# Designing a minibinder against glycine cleavage system H protein

The target is the glycine cleavage system H protein from Byssochlamys spectabilis: MSSFVRAARPFASRVLSQTLPRSTCVPRFAPVRFPRGSVRSFSQSPFLQVKKYTESHEWVELDDKGVATIGISEYAANSLGDVVYVELPTPDLEVAANEPIGAVESVKSASDVLSPVSGRVIEANSVLDDSAKTINASPEGDGWIAKVEVSDASELDSLLDAQAYKDLVGEAEDH

The starting design is a 73-residue minibinder: SRAMIREYVEILKGLTPEEAERVLRIIRRVAEKRGLGKRFFVSLLRRYEEEMEPSPDAERIYRLLKRVVREVQ

Predicted starting complex, target first:
Amino acid sequence: MSSFVRAARPFASRVLSQTLPRSTCVPRFAPVRFPRGSVRSFSQSPFLQVKKYTESHEWVELDDKGVATIGISEYAANSLGDVVYVELPTPDLEVAANEPIGAVESVKSASDVLSPVSGRVIEANSVLDDSAKTINASPEGDGWIAKVEVSDASELDSLLDAQAYKDLVGEAEDH
Amino acid sequence: SRAMIREYVEILKGLTPEEAERVLRIIRRVAEKRGLGKRFFVSLLRRYEEEMEPSPDAERIYRLLKRVVREVQ
Repeated sequence: MSSFVRAARPFASRVLSQTLPRSTCVPRFAPVRFPRGSVRSFSQSPFLQVKKYTESHEWVELDDKGVATIGISEYAANSLGDVVYVELPTPDLEVAANEPIGAVESVKSASDVLSPVSGRVIEANSVLDDSAKTINASPEGDGWIAKVEVSDASELDSLLDAQAYKDLVGEAEDH
Repeated sequence: SRAMIREYVEILKGLTPEEAERVLRIIRRVAEKRGLGKRFFVSLLRRYEEEMEPSPDAERIYRLLKRVVREVQ
């Protein structure tokens, strides 16, 4: 996309609320400046952040700092229908892979959200407390549920890549 | 909060009364966890009444909301 064509002024509604989330005020990393000296070995290719899926319809995406973002797949969100409530994890909760990290309740049903990975919850998406429909609108984007500091990144190796997951849900249609 | 009420009203407007009973049970549980009481449900009822389109289903949901307002503390 050519975001550059926005001409720099936000239009009406689409603009705006967002552009900004804001964060931006460059947080203070304060001139302490941490030295650039920490030449930490690179942890992985910055080009590729691979999204993985579970058979219970969660997705996970690991960043280069060992933080995994977790949510439910679009298939799961569509199957649930309109989401009314999301039970978010408390920060600092420790979970093992395949343990409940939260739950989603819709007008039709309720489902646990199982963590794809082991680790410690460092953030929950508090937007969902006031706008649970974000899960329906953007289940694999803004509708993320939790961020987990992963304790064993090798657990992702056994998860489904996007194509394998797509094949799985295509077969499940017959059930 | 007001955003929550707005979202719940939009959901309730699209439901059958049976679905609304389930959703209202969820909303009551959420409200209890957050310390929201009768005033919250009065606001929810008022906003639903303002936005509902009259129909037998909407009136049944309105009555369910009134019952919830009476029952909560």

The site on the target includes V84, Y85 and E105 on strands, a loop around V107, and a largely helical stretch from D129 to K133. The binder meets it mainly with helix 2, where V23, I26 and V30 supply nonpolar contacts and R22, R29, K33 and R34 make hydrogen bonds or salt bridges. E7, on binder helix 1, lies against target S131 and K133.

All structures and outcomes here are computed, and none has been checked by experiment. Each step makes changes to the binder and is compared with the parent sequence, the best design up to that point.

## The binder along the V107 loop

Step 1. What do R22K and V30E, both on helix 2, do to the complex?

Result: Predicted affinity is far lower, and the parent sequence stays. In the parent, R22 hydrogen-bonds to the backbone of target S106, V107 and S109, while V30 rests on target Y85. The variant has no reliable binding arrangement to inspect. Lysine lacks arginine's broad fan of hydrogen-bond donors, and glutamate brings charge to a nonpolar contact, so either could be responsible.

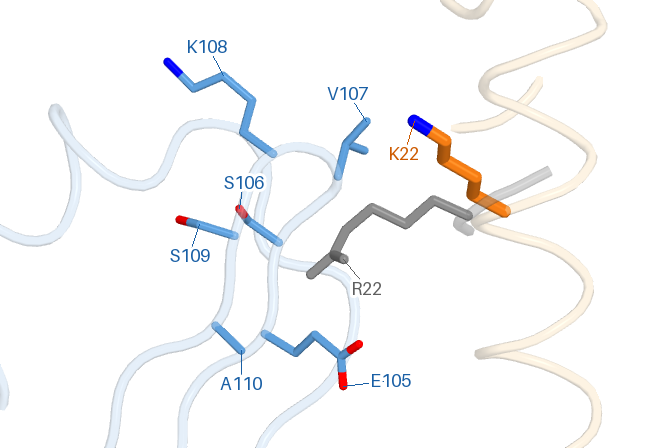
R22K beside target residues E105 to A110, with the old side chain in gray, the new one in orange and the target's residues in blue. Each close-up shows one of several predicted models, with close polar atoms joined by dashes; the description keeps to bonds found in a majority of the models.

Step 2. How does the design fare with E7N and I11M on helix 1 and I27L on helix 2?

Result: The changes are predicted to stabilize the complex, and all three enter the parent sequence. I11 only grazed the target, whereas M11 packs against its V84 and V107. Methionine's longer, flexible chain plausibly reaches these valines better. L27 just brushes V84, and N7 hydrogen-bonds to target K133 but gives up E7's contacts with S131 and A132. Elsewhere, binder M4 gains contact with D130, R22 packs against V107, and Y8 hydrogen-bonds to the V84 backbone. This step alone cannot apportion the credit.

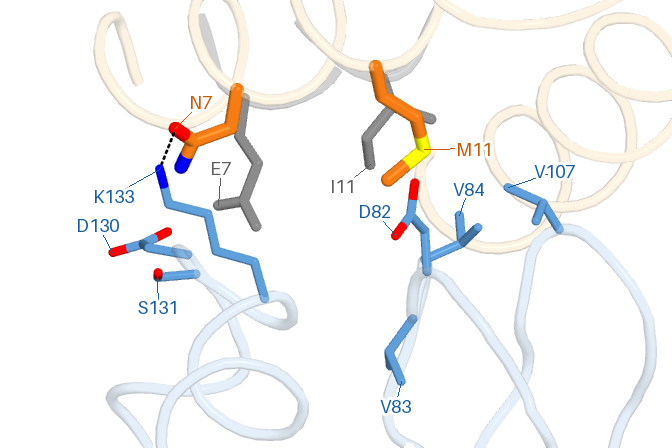
E7N and I11M near target V84, V107, S131 and K133.

Step 3. What follows from S1R at the N-terminus together with R22W?

Result: Predicted affinity drops sharply, so neither change is kept. Position 1 hardly reaches target D130 with either side chain. W22 retains a hydrogen bond to the S106 backbone and packing on V107, but loses R22's contacts with K108 and S109. Binder L15 also leaves V107. A rigid indole with a single donor seems a poor match for a loop that offers several backbone acceptors.

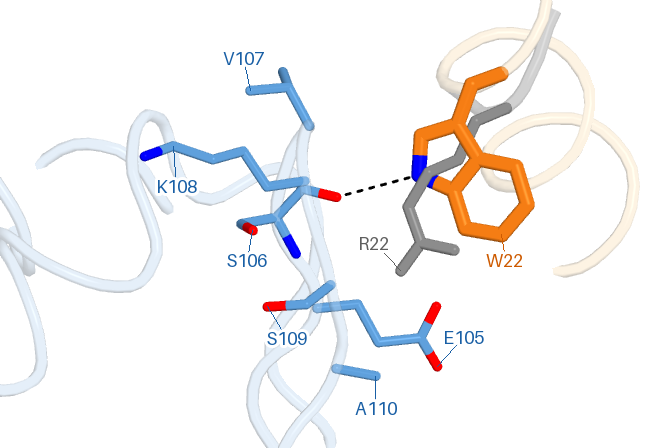
R22W beside the target segment from E105 to A110.

Step 4. Is predicted affinity higher or lower with N7H, R22G and R34T?

Result: It is much lower, and the parent sequence is retained. No dependable placement of the binder emerges. In the parent, N7 bonds to target K133, R22 holds the V107 loop, and R34 bonds to the D129 backbone and pairs with D130. Glycine has no side chain and can weaken a helix, and threonine is short and uncharged, so several losses may be adding up.

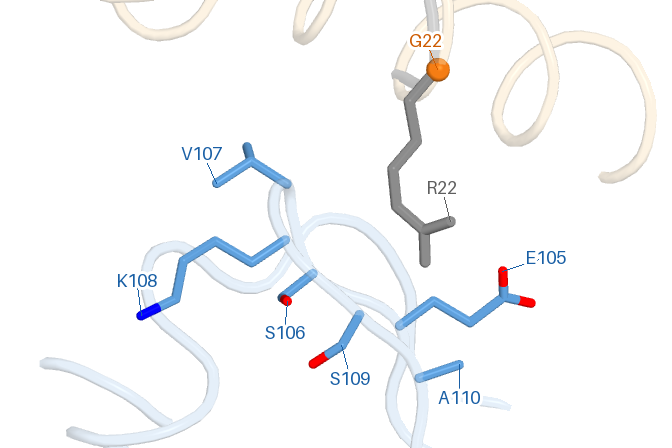
R22G near target S106, V107 and S109, with the variant laid onto the earlier design's pose.

Step 5. What happens when M4R, on helix 1, accompanies R22W?

Result: The pair is predicted to destabilize the complex greatly and is dropped. R4 keeps M4's packing on target D130, adds a salt bridge to it and bonds to the D129 backbone, while binder R34 loses its own bond to that backbone. W22 again lets go of K108 and S109. Two large losses with different partner changes point toward the tryptophan, and show that a new salt bridge need not improve a design.

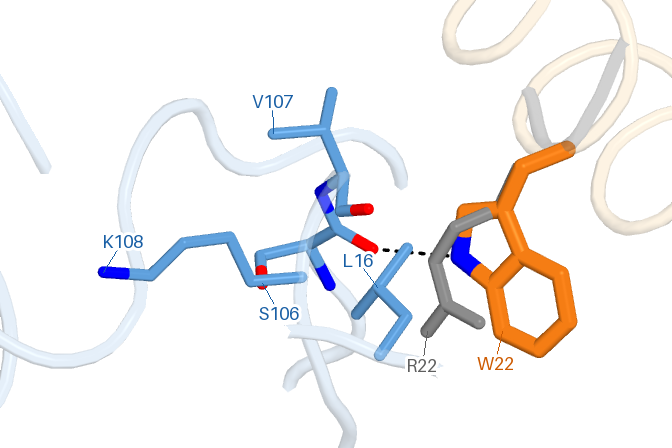
R22W with target L16, S106, V107 and K108, the old binder laid onto the new pose.

## Helix 1 and the target from D129 to K133

Step 6. Where does the design stand after N7E and M11I restore two starting residues?

Result: Its predicted affinity is far below that of the parent sequence, which stays. E7 hydrogen-bonds to the backbone of target S131, A132 and K133, a richer set of contacts than N7 makes. But I11 packs only on V84, no longer spanning to V107. Binder M4 also loses D130, and R22 loses its packing on V107. The extra polar bonds apparently do not make up for the lost packing.

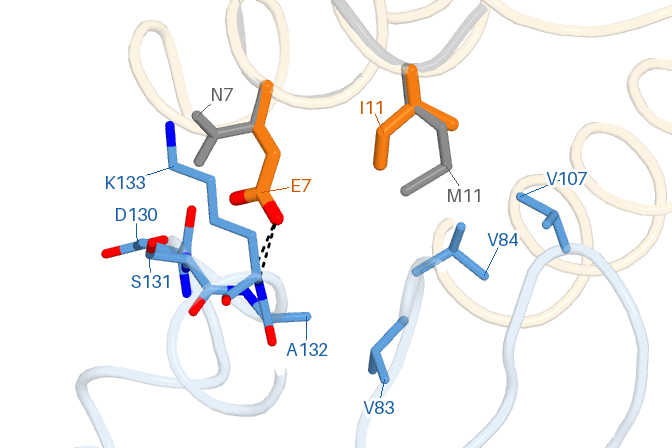
N7E and M11I near target V84, V107 and S131 to K133, with the old binder laid onto the new pose.

Step 7. What about N7E combined with A3R, also on helix 1?

Result: Predicted affinity is higher, and both changes join the parent sequence. A3 had no lasting contact, while the much longer R3 reaches target S131, packing and hydrogen-bonding there. E7 also bonds to S131 and lies against K133, where its negative charge should be welcome. Binder L27 now packs on V84. Neither change is isolated, but E7 is clearly compatible with a gain, which shifts suspicion in step 6 toward M11I.

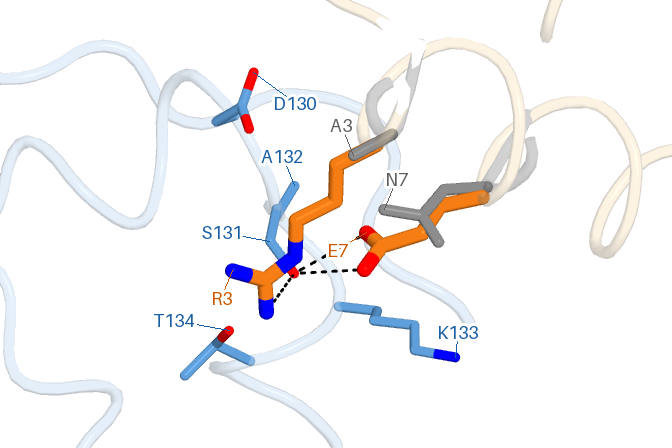
N7E and A3R beside target residues D130 to T134.

Step 8. How does the complex respond to R2E and M11I on helix 1, plus K38R on helix 3?

Result: These changes are predicted to destabilize it, and none is carried forward. Positions 2 and 38 make no persistent contact with the target before or after. I11 lies against target D82 in place of the two valines that M11 covers, and binder L27 loses its packing on V84. Thinner coverage of that nonpolar patch is the likeliest explanation.

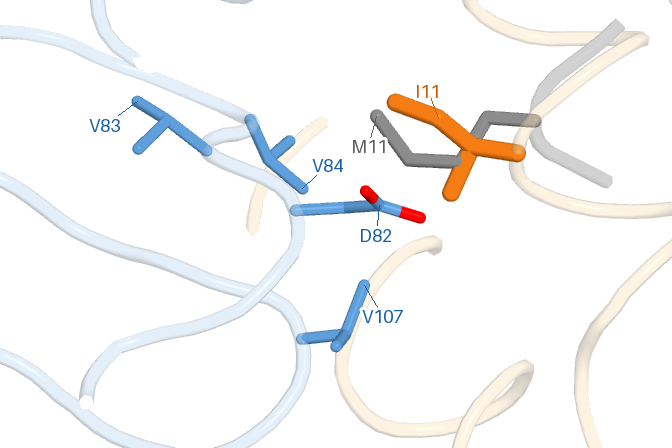
M11I among target D82, V83, V84 and V107.

Step 9. What is the effect of R3Q, R34K and, on helix 4, Y62A?

Result: Predicted affinity is essentially unchanged, so the parent sequence stands. Q3 keeps only a faint contact with target S131, without R3's hydrogen bond. K34 preserves the bond to the D129 backbone and gains packing on Y85, but loses R34's packing and salt bridge with D129. Position 62 stays off the interface. Neither arginine appears essential, although gains and losses could be cancelling.

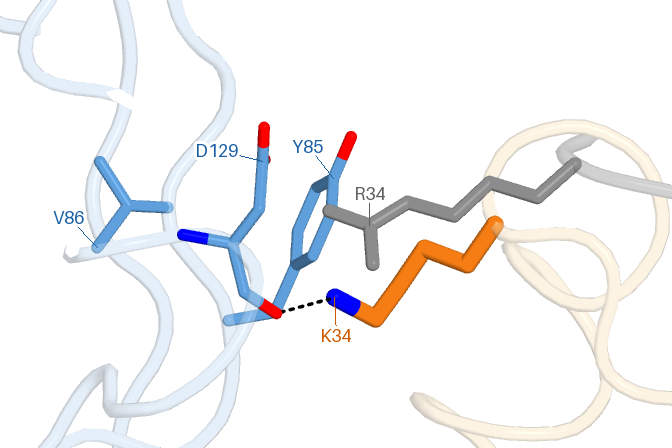
R34K near target Y85, V86 and D129.

## Around V84, E105 and V107

Step 10. How does M11Y work out alongside E19I and R22K on helix 2?

Result: A steep fall in predicted affinity leaves the parent sequence in place. In the parent, M11, E19 and R22 all touch target V107, but the variant cannot be positioned with confidence. Tyrosine may be too bulky and stiff for methionine's place, and isoleucine has a different shape and reach from glutamate. R22K also appears in step 1, with the same failure to dock, though never alone.

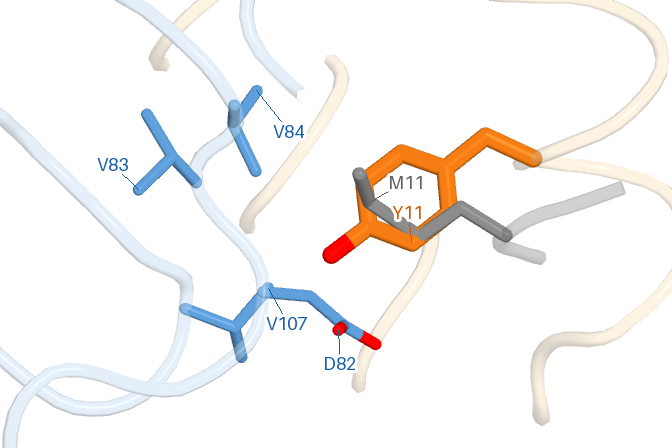
M11Y beside target D82, V83, V84 and V107.

Step 11. What comes of S1A, with E19D and V23I on helix 2?

Result: The complex is predicted to be strongly destabilized, and the changes are discarded. In the parent, S1 hydrogen-bonds to target D130, E19 lies against V107, and V23 sits on both V84 and V107. Alanine removes a hydroxyl, aspartate shortens the reach, and isoleucine adds a carbon where space may be tight. Without a trustworthy model of the variant complex, these remain guesses.

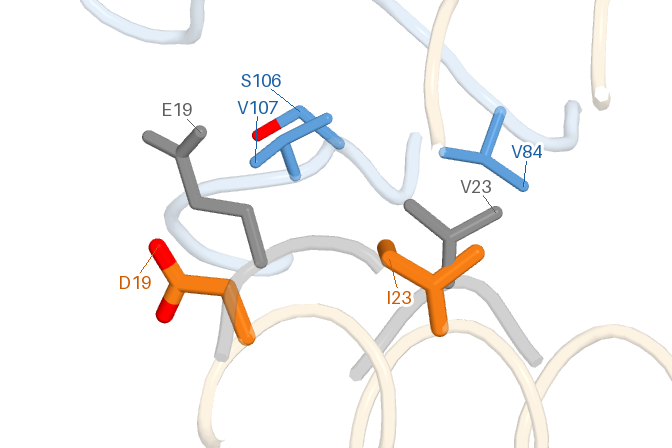
V23I and E19D near target V84, S106 and V107.

Step 12. Which way do L27I and R29G, both on helix 2, move predicted affinity?

Result: They lower it greatly, and the parent sequence is kept. L27 packs on target V84, whereas I27, branched closer to the backbone, only skims it. G29 makes no sustained contact, so R29's salt bridge to target E105 disappears. Glycine may also loosen the helix that carries most of the interface. The shares of the two changes cannot be separated.

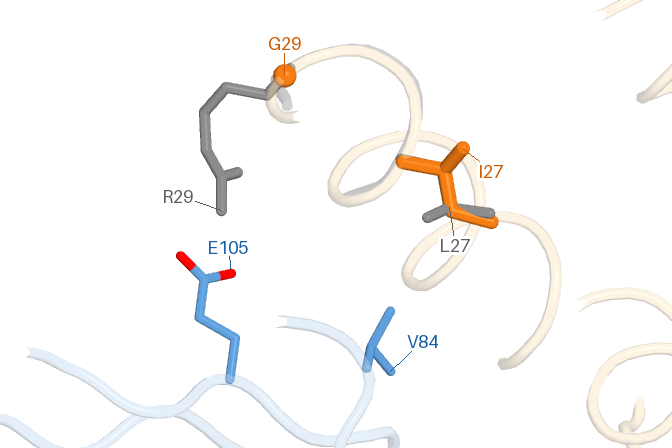
L27I and R29G with target V84 and E105.

Step 13. What does M11I do when paired with V42E on helix 3?

Result: Predicted affinity is lower, so the parent sequence remains. Position 42 has no stable contact in either form. I11 only brushes target V83, V84 and V107, and binder L27 again loses its packing on V84. Binder K33 gains a hydrogen bond to Y85, but that seems not to compensate for the looser fit over the valines.

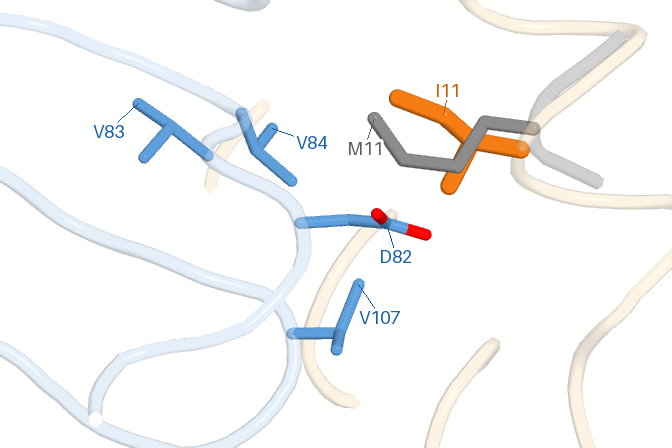
M11I with target D82 to V84 and V107.

Step 14. How do V23I, R29V and R34Q on helix 2 compare with the parent sequence?

Result: They are predicted to destabilize the complex severely and are not adopted. No convincing bound arrangement is found. The parent's V23 fits against target V84 and V107, while R29 and R34 form salt bridges with E105 and D129. Valine and glutamine cannot make those bridges, although step 9 suggests that the D129 bridge is dispensable. V23I recurs from step 11, so crowding at the valines is plausible but unproven.

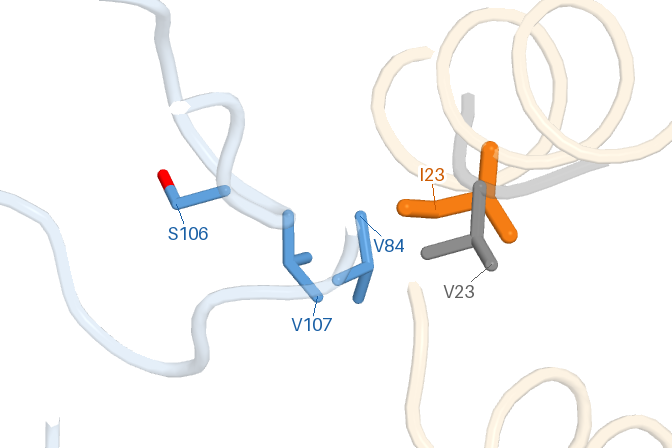
V23I beside target V84, S106 and V107.

Step 15. What is the outcome of M11I with K66R on helix 4?

Result: Predicted affinity is much lower, and the parent sequence holds. Position 66 stays clear of the target. I11 makes only glancing contacts with target D82, V83, V84 and V107, binder L27 loses its packing on V84, and binder K33 bonds to Y85. The repeated pattern implicates M11I, though the contacts do not explain why this loss exceeds that of step 13.

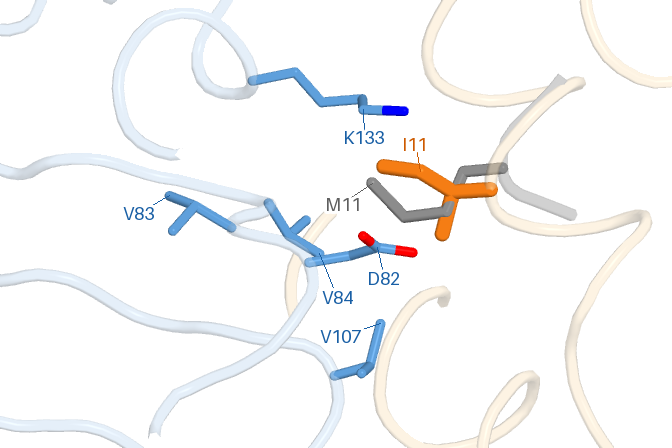
M11I near target D82, V83, V84, V107 and K133.

## The whole interface

The best design overall comes from step 7: SRRMIREYVEMLKGLTPEEAERVLRILRRVAEKRGLGKRFFVSLLRRYEEEMEPSPDAERIYRLLKRVVREVQ

It differs from the start by A3R, I11M and I27L, with position 7 back at glutamate. Its predicted affinity is far higher than the starting design's, and its interface is modelled with confidence.

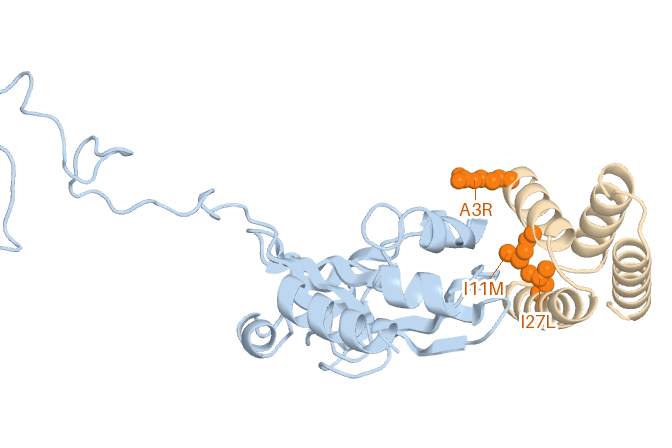
The whole final complex, with the target in pale blue, the binder in pale orange and the side chains that differ from the start as orange spheres.

The predictions favor close nonpolar coverage of target V84 and V107. Binder M11 and V23 touch both, with Y8, I26 and L27 on V84, L15 and E19 on V107, and V30 on neighboring Y85. Position 11 appears to need a long, flexible, nonpolar side chain, since every return to isoleucine lowers predicted affinity. Valine at 23 and leucine at 27 are also favored, on less direct evidence.

Around that patch, the predictions favor arginine at 22 to donate hydrogen bonds to the backbone of the V107 loop, and arginine at 29 to pair with target E105. The polar edge from target D129 to K133 looks more forgiving. R3, E7 and R34 serve there, but good designs also carry Q3, N7 or K34.

The changes to avoid, by these predictions, are replacing R22 or R29, putting isoleucine or tyrosine at 11, enlarging V23 and placing a charge at 30, bearing in mind that each was tested only alongside other changes. Added polar bonds at the edge do not appear to repay a poorer fit on the valines and the V107 loop.